Designing a minibinder for a Bacteroidota nucleotidyltransferase domain-containing protein

The target is a nucleotidyltransferase domain-containing protein from Bacteroidota.

Target sequence: MTTNIDILKTVKSRLKEELGDDLNKVILFGSRINKKANEFSDFDVLIILNTPVHWTTKNLVRNICFNISLEHDVFIDSKIIYLEDLETKFWGKHPLFTDAIKNGIHA

Starting binder sequence: QLTLREIKKKVFNFLYDNVGGMSKRERRKFFSILKKIDSKEELREFLEKLKKSYPFTEEGAKRKIEEFEEELKEIQ

Predicted complex (target, then binder):
């Protein structure tokens, strides 16, 4: 049986292979870290990148997550944000990102 | 090399980008549909239904879907 940690490590590992030093953090958040989570819950992942990158980087991330989703029979829903955007007062205070960073499982 | 899986990924990205503000429920729905498609014929049928549904009836979206249908003819 594949655990949340195993899936999360797979996501990080494959993203690191393609993005190298541009990858900052991969964080599992949302329903999978709740007490009521089950194997059918969506796999919500926050992906933090160090620098703004080409539009093709979002497609690359989605393609990687799509392949992993098929392998583990789970929907991995990725949200991508740049480190610079998190460091602004507006996005650094957004509940989605602050909760994920504070309470999520970091890969 | 172009495979059924590669076309499915292209379609998924197209849906993600072109249904602006697509909800998580919609993303999960389309993933589930695409996951279950195992043949050229099934994907072609999905694409034909998609072309009939707003907003994919719009000329630009319809043309892109037709490009996917042409790619589909080229795989075995």
């Amino acid at each position: 049986m594949t655990t949340n940690i195993d899936i999360l490590k797979t996501v990080k590992s494959r993203l690191k292979e393609e993005l190298g030093d541009d990858l900052n953090k991969v964080i599992l958040f949302g329903s999978r870290i709740n007490k009521k989570a089950n194997e059918f819950s969506d796999f919500d992942v926050l992906i933090i990148l160090n620098t703004p990158v080409h539009w093709t980087t979002k497609n690359l991330v989605r393609n990687i997550c799509f392949n992993i989703s098929l392998e583990h029979d789970v929907f991995i829903d990725s949200k991508i944000i740049y480190l610079e955007d998190l460091e602004t007062k507006f996005w650094g205070k957004h509940p989605l990102f602050t909760d994920a960073i504070k309470n999520g499982i970091h890969a | 090399q172009l495979t059924l899986r590669e076309i499915k990924k292209k379609v998924f990205n197209f849906l993600y980008d072109n249904v602006g503000g697509m909800s998580k429920r919609e993303r999960r729905k389309f993933f589930s549909i695409l996951k279950k498609i195992d043949s050229k014929e099934e994907l072609r049928e999905f694409l034909e239904k998609l072309k009939k549904s707003y907003p994919f009836t719009e000329e630009g979206a319809k043309r892109k879907i037709e490009e996917f249908e042409e790619e589909l003819k080229e795989i075995q």

All structures here are predicted, and the binding outcomes are computed from their interfaces rather than measured.

Q: Do the binder substitutions Lys9 to Pro, Arg27 to Phe and Phe31 to Tyr weaken or strengthen association with the target?

A: They are predicted to weaken it. In the parent, the best design so far, Lys9 of helix 1 rests against the target's Asn63 and Phe66. In helix 2, Arg27 lies on target Phe75 and forms a salt bridge with Asp77, while Phe31 nestles among target Phe66, Ser69, Leu70 and Phe75. The mutant cannot be placed reliably on the target. Proline can disrupt a helix, Phe27 cannot form a salt bridge, and Tyr31 brings a hydroxyl to a largely nonpolar patch, so any could be responsible. The parent stays.

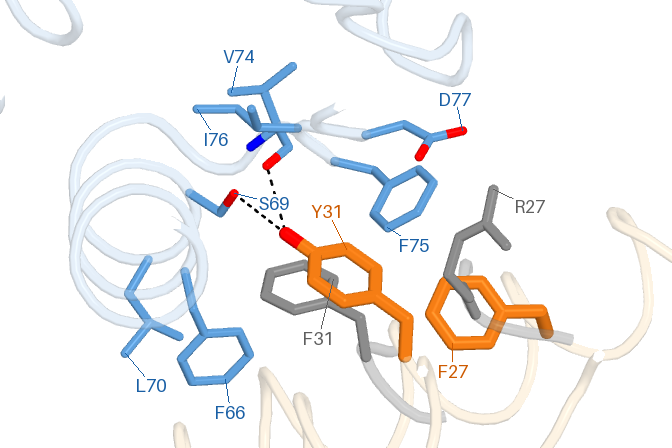
Binder Phe31 to Tyr and Arg27 to Phe near target Phe66, Leu70, Phe75 and Asp77, with old side chains gray, new ones orange and target residues blue. Dashes in these pictures mark polar contacts in a single prediction; the discussion ignores those that don't recur across predictions.

Q: What does Lys9 to Met alone do to the interaction?

A: It tightens the modelled interaction. Met9 packs against the target's Asn63 and Phe66 just as lysine does, and binder Arg28 gains packing against target Asp42. Methionine is similarly long and flexible but uncharged, which probably suits the neighboring aromatic ring. This mutant becomes the parent.

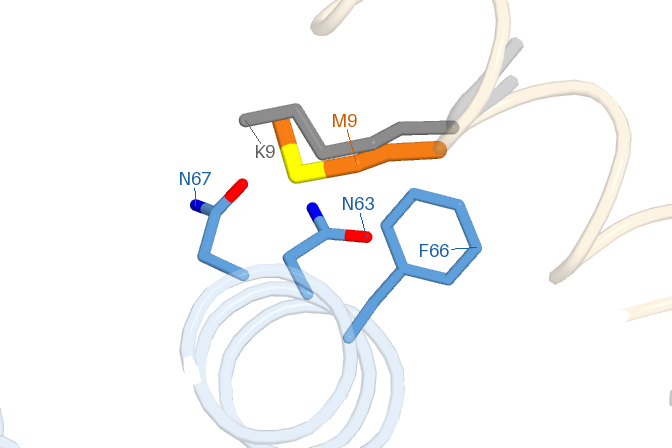
Binder Lys9 to Met beside target Asn63, Phe66 and Asn67.

Q: If the binder carried Arg5 to Phe and Asp17 to Lys, would binding get stronger?

A: No, it is expected to weaken instead. Both positions are in helix 1, where the parent's Arg5 leans on target Leu70 and its Asp17 forms a salt bridge with target Arg62. The mutant's placement is uncertain. Lys17 would face Arg62 with a like charge, a plausible cause, although Phe5 may also contribute. Neither is kept.

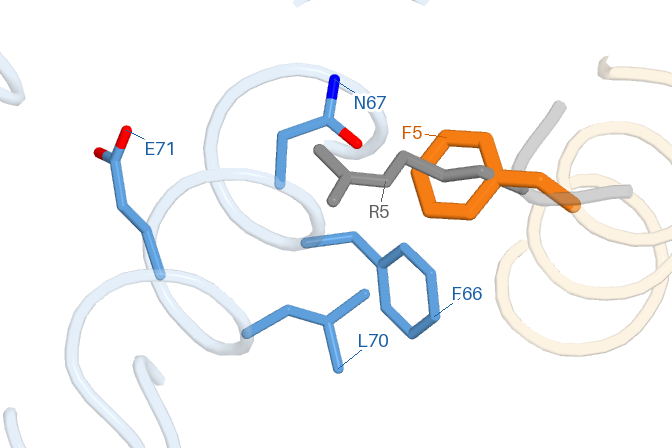
Binder Arg5 to Phe near target Phe66, Asn67, Leu70 and Glu71.

Q: Are Ile7 to Val and Glu59 to Pro bad news for binding?

A: No, the predicted news is neutral. Position 7 in helix 1 and position 59 in helix 4 make no lasting contact with the target before or after, which may be why even a proline is tolerated. The parent is unchanged.

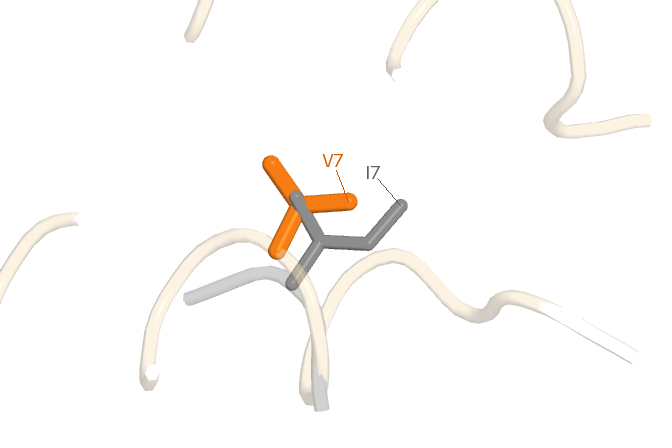
Binder Ile7 to Val, with no target residue close enough to draw.

Q: Does a mutant with Lys24 to Tyr and Arg28 to Met gain or lose affinity?

A: It loses predicted affinity. In the parent's helix 2, Lys24 forms salt bridges with target Asp42 and Asp44, and Arg28 pairs with Asp42 while lying against Phe75. No dependable binding arrangement emerges for the mutant. Removing both positive charges likely leaves this acidic patch without partners, though the separate costs are unknown. Both substitutions are dropped.

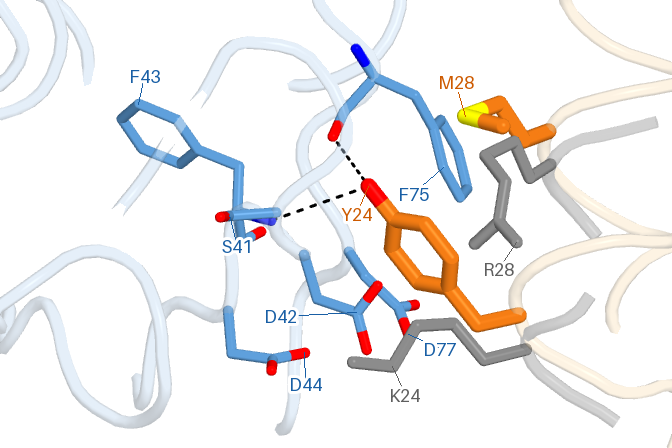
Binder Lys24 to Tyr and Arg28 to Met near target Asp42, Asp44, Phe75 and Asp77.

Q: Following Tyr16 to Leu and Glu66 to Lys, how does the binder compare with the parent?

A: It is predicted to bind far better. Leu16 in helix 1 packs against target Arg62, as the tyrosine does, while binder position 66 in helix 4 has no stable target contact in either form. Leucine favors helices and might fit the nonpolar stretch of the arginine side chain more neatly. Still, the contacts do not explain so large a gain, and neither substitution can take the credit alone. Both pass into the new parent.

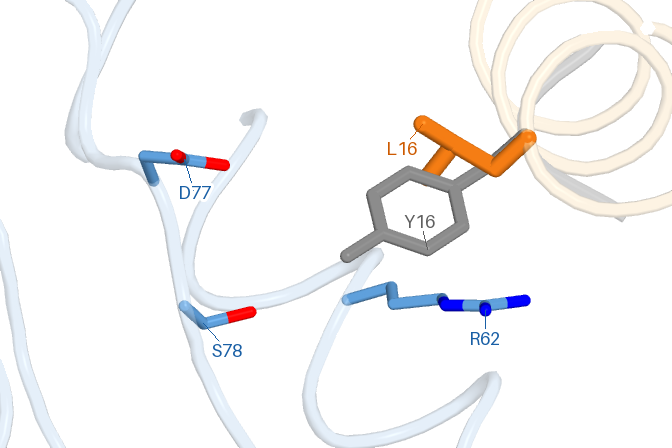
Binder Tyr16 to Leu near target Arg62, Asp77 and Ser78.

Q: Do Phe12 to Ile, Leu16 to Phe and Lys24 to Asn weaken or strengthen the association?

A: They weaken it greatly in the prediction. The parent's Phe12, in helix 1, packs against target Phe66 and Phe75, its Leu16 meets Arg62, and its Lys24 touches Asp42 and pairs with Asp44. The mutant has no trustworthy position on the target. It gives up an aromatic ring at 12, restores bulk at 16 and removes the charge at 24, and any of these might hurt. The parent stands.

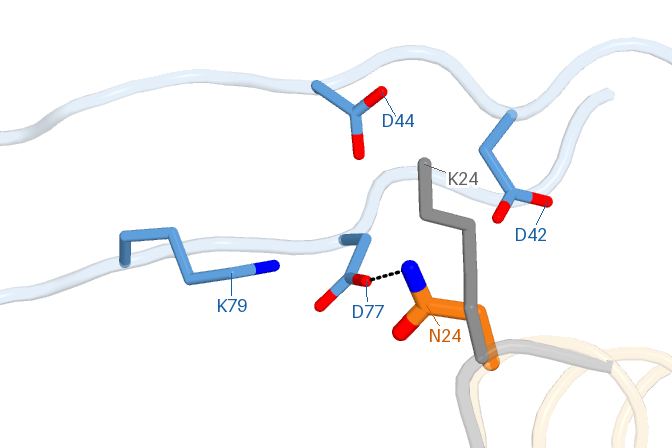
Binder Lys24 to Asn near target Asp42, Asp44, Asp77 and Lys79.

Q: What do Met9 to Leu and Arg27 to Lys do to the interaction?

A: They loosen the computed interaction considerably. Leu9 still meets target Asn63 and Phe66. Lys27, like the arginine, lies on target Phe75, pairs with Asp77 and sits near the like charge of Lys79. The only contact lost is binder Lys24's packing against target Asp42, which hardly explains the size of the drop. Branched leucine or shorter lysine may fit less well despite keeping the same neighbors. Neither is retained.

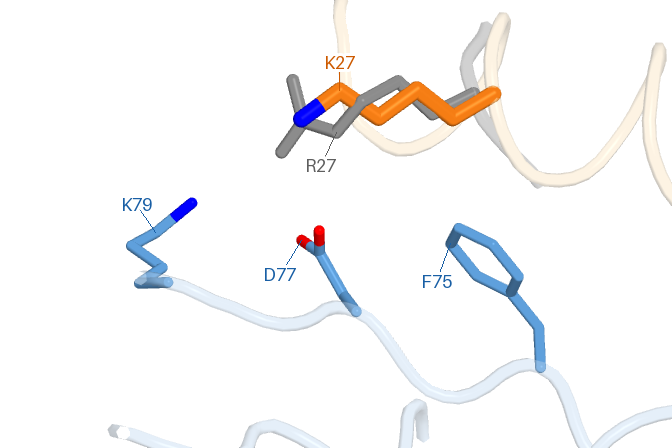
Binder Arg27 to Lys beside target Phe75, Asp77 and Lys79.

Q: If the binder carried Arg5 to Leu, Phe12 to Tyr and Glu74 to Gly, would binding get stronger?

A: Yes, it is predicted to get stronger. Position 5 moves its packing from target Leu70 to Phe66, a natural partner for nonpolar leucine. Tyr12 keeps a ring against target Phe66 but loses the contact with Phe75. Position 74, in helix 4, holds no steady target contact either way. Binder Lys24 also regains a salt bridge with target Asp42. Better packing around Phe66 could be the reason, but no substitution is isolated. All three are carried forward.

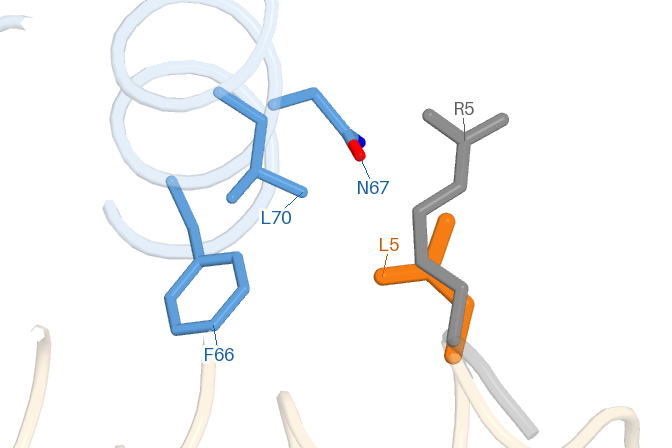
Binder Arg5 to Leu near target Phe66, Asn67 and Leu70.

Q: Is Phe31 to Thr bad news for binding?

A: Yes, predicted binding suffers badly. The parent's Phe31 fills the space among target Phe66, Ser69, Leu70 and Phe75, whereas the mutant cannot be positioned with confidence. Threonine is small, polar and poorly suited to helices, so it probably leaves that patch uncovered. Because this substitution comes alone, the loss can be traced to position 31. Phe31 stays.

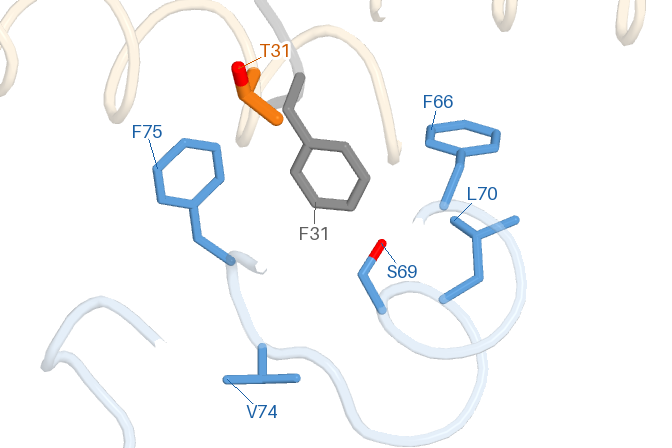
Binder Phe31 to Thr among target Phe66, Ser69, Leu70 and Phe75.

Q: Does a mutant with Gly20 to Pro, Thr57 to Gly and Lys64 to Ser gain or lose affinity?

A: Neither; predicted affinity is about the same. Positions 20 and 57 lie in loops and position 64 in helix 4, and none engages the target consistently in either design. The changes in loop flexibility appear tolerated, but they are not adopted.

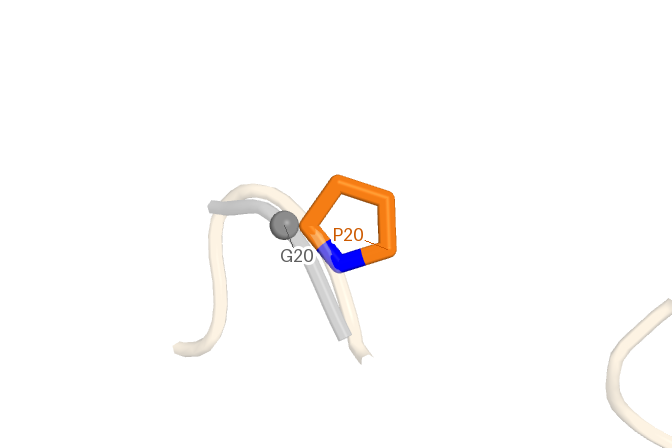
Binder Gly20 to Pro, with no target residue near enough to show.

Q: Following Ser53 to Lys and Thr57 to Gly, how does the binder compare with the parent?

A: It is expected to bind comparably. Neither position 53 in helix 3 nor loop position 57 has a regular target partner before or after, so the added charge seems to have nothing to pair with across the interface. The parent remains.

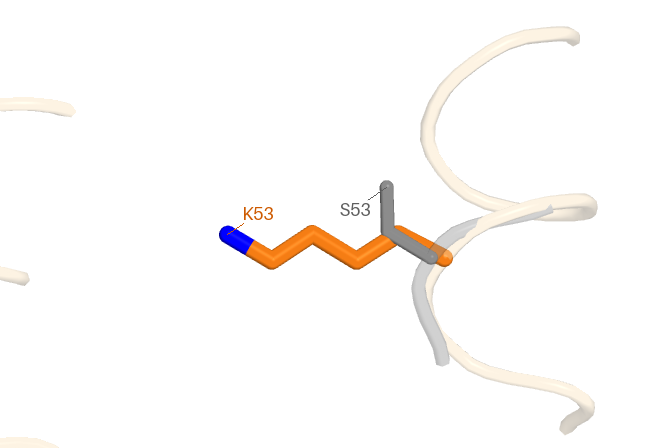
Binder Ser53 to Lys, with no target residue within drawing range.

Q: Does Ile75 to Val weaken or strengthen the association?

A: It does neither appreciably in the model. This loop residue near the binder's end makes no persistent target contact as isoleucine or valine, so trimming it presumably leaves the interface alone. It is not kept.

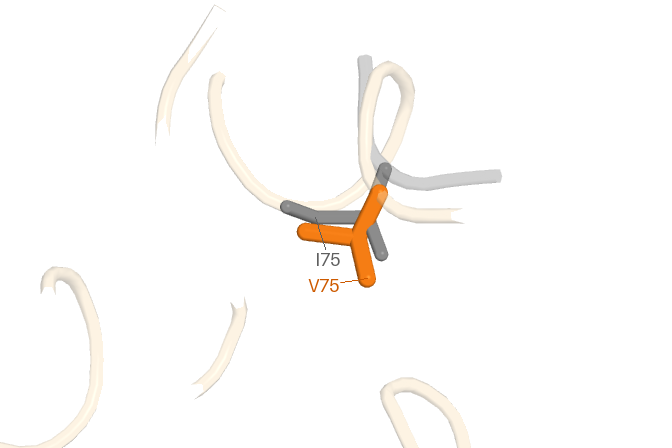
Binder Ile75 to Val, with no target residue close enough to appear.

Q: What do Glu42 to Lys, Arg44 to Gln and Ile75 to Val do to the interaction?

A: They are predicted to loosen it. None of these binder positions touches the target steadily in either design, so contacts give no explanation. Since Val75 alone is neutral, suspicion falls on positions 42 and 44 in helix 3, where altered charges might disturb the binder's own fold. The mutant is set aside.

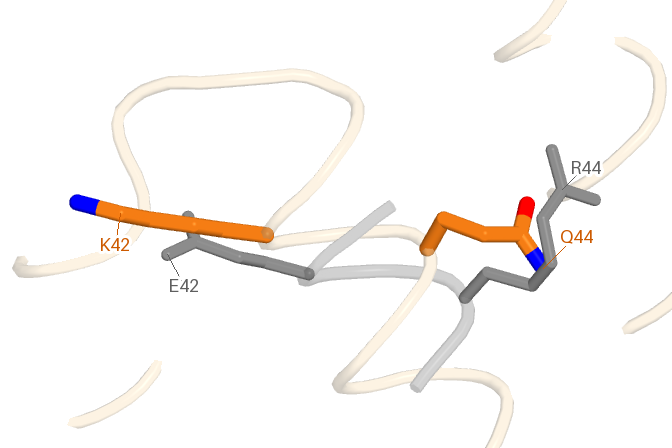
Binder Glu42 to Lys and Arg44 to Gln, with no target residue near enough to draw.

Q: If the binder carried Glu48 to Asn, would binding get stronger?

A: No, modelled binding stays about the same. Position 48 in helix 3 has no lasting target contact with either side chain, and its charge appears dispensable. The parent is retained.

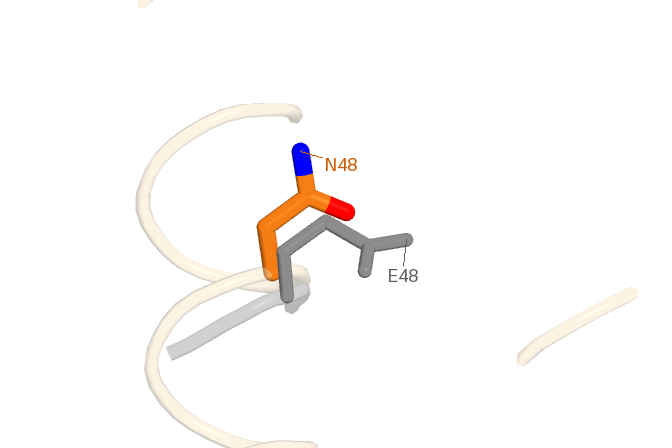
Binder Glu48 to Asn, with no target residue close enough to show.

Q: Are Leu50 to Asn, Pro55 to Gly and Glu67 to Gln bad news for binding?

A: Yes, computed binding suffers. These positions, in helix 3, a loop and helix 4 respectively, have no stable target contacts before or after, so the cause is unclear. Replacing a nonpolar leucine and a rigid proline could loosen the fold that supports the binding helices. None is carried forward.

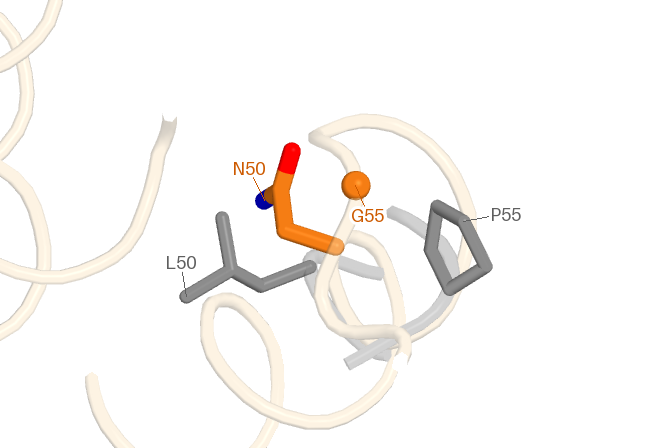
Binder Leu50 to Asn and Pro55 to Gly, with no target residue within drawing range.

The best design overall carries Arg5 to Leu, Lys9 to Met, Phe12 to Tyr, Tyr16 to Leu, Glu66 to Lys and Glu74 to Gly. It is predicted to bind far better than the starting binder, with a confidently modelled interface.

Final binder sequence: QLTLLEIKMKVYNFLLDNVGGMSKRERRKFFSILKKIDSKEELREFLEKLKKSYPFTEEGAKRKIKEFEEELKGIQ

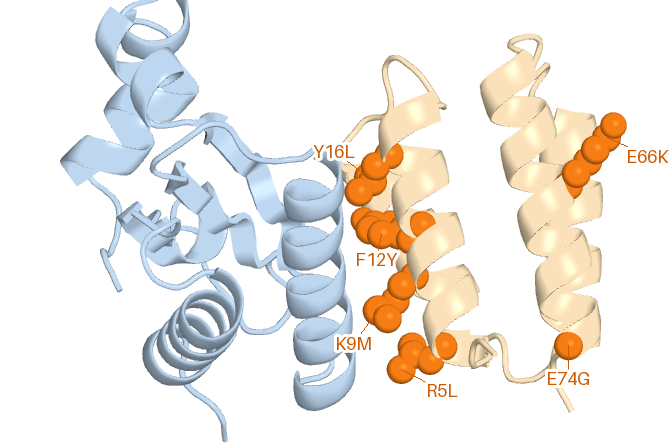
The whole final complex, with the target pale blue, the binder pale orange and side chains that differ from the start as orange spheres.

For this target, the predictions favor two binder helices that cover the nonpolar patch around target Phe66 and match the charges beside it. Binder Leu5, Met9, Tyr12 and Phe31 gather on Phe66, with Phe31 also reaching Ser69, Leu70 and Phe75. The clearest evidence supports a large nonpolar ring at 31 and methionine over lysine at 9, while Leu5, Tyr12 and Leu16 are supported only in combinations. Target Arg62 is met by binder Leu16 and acidic Asp17, and target Asn63 by a hydrogen bond from binder Asn13, a position left untested.

Along helix 2, the predictions favor positive side chains: Lys24 for target Asp42 and Asp44, Arg27 for Asp77, Arg28 for Asp42, and the untested Lys35 for Asp73. They argue against a small polar residue at 31 and, from combined substitutions, against removing these charges, making position 17 positive or putting proline at 9. They also advise caution with seemingly conservative swaps, such as Leu9 together with Lys27, and with changes away from the interface, which are often neutral but can still cost predicted affinity.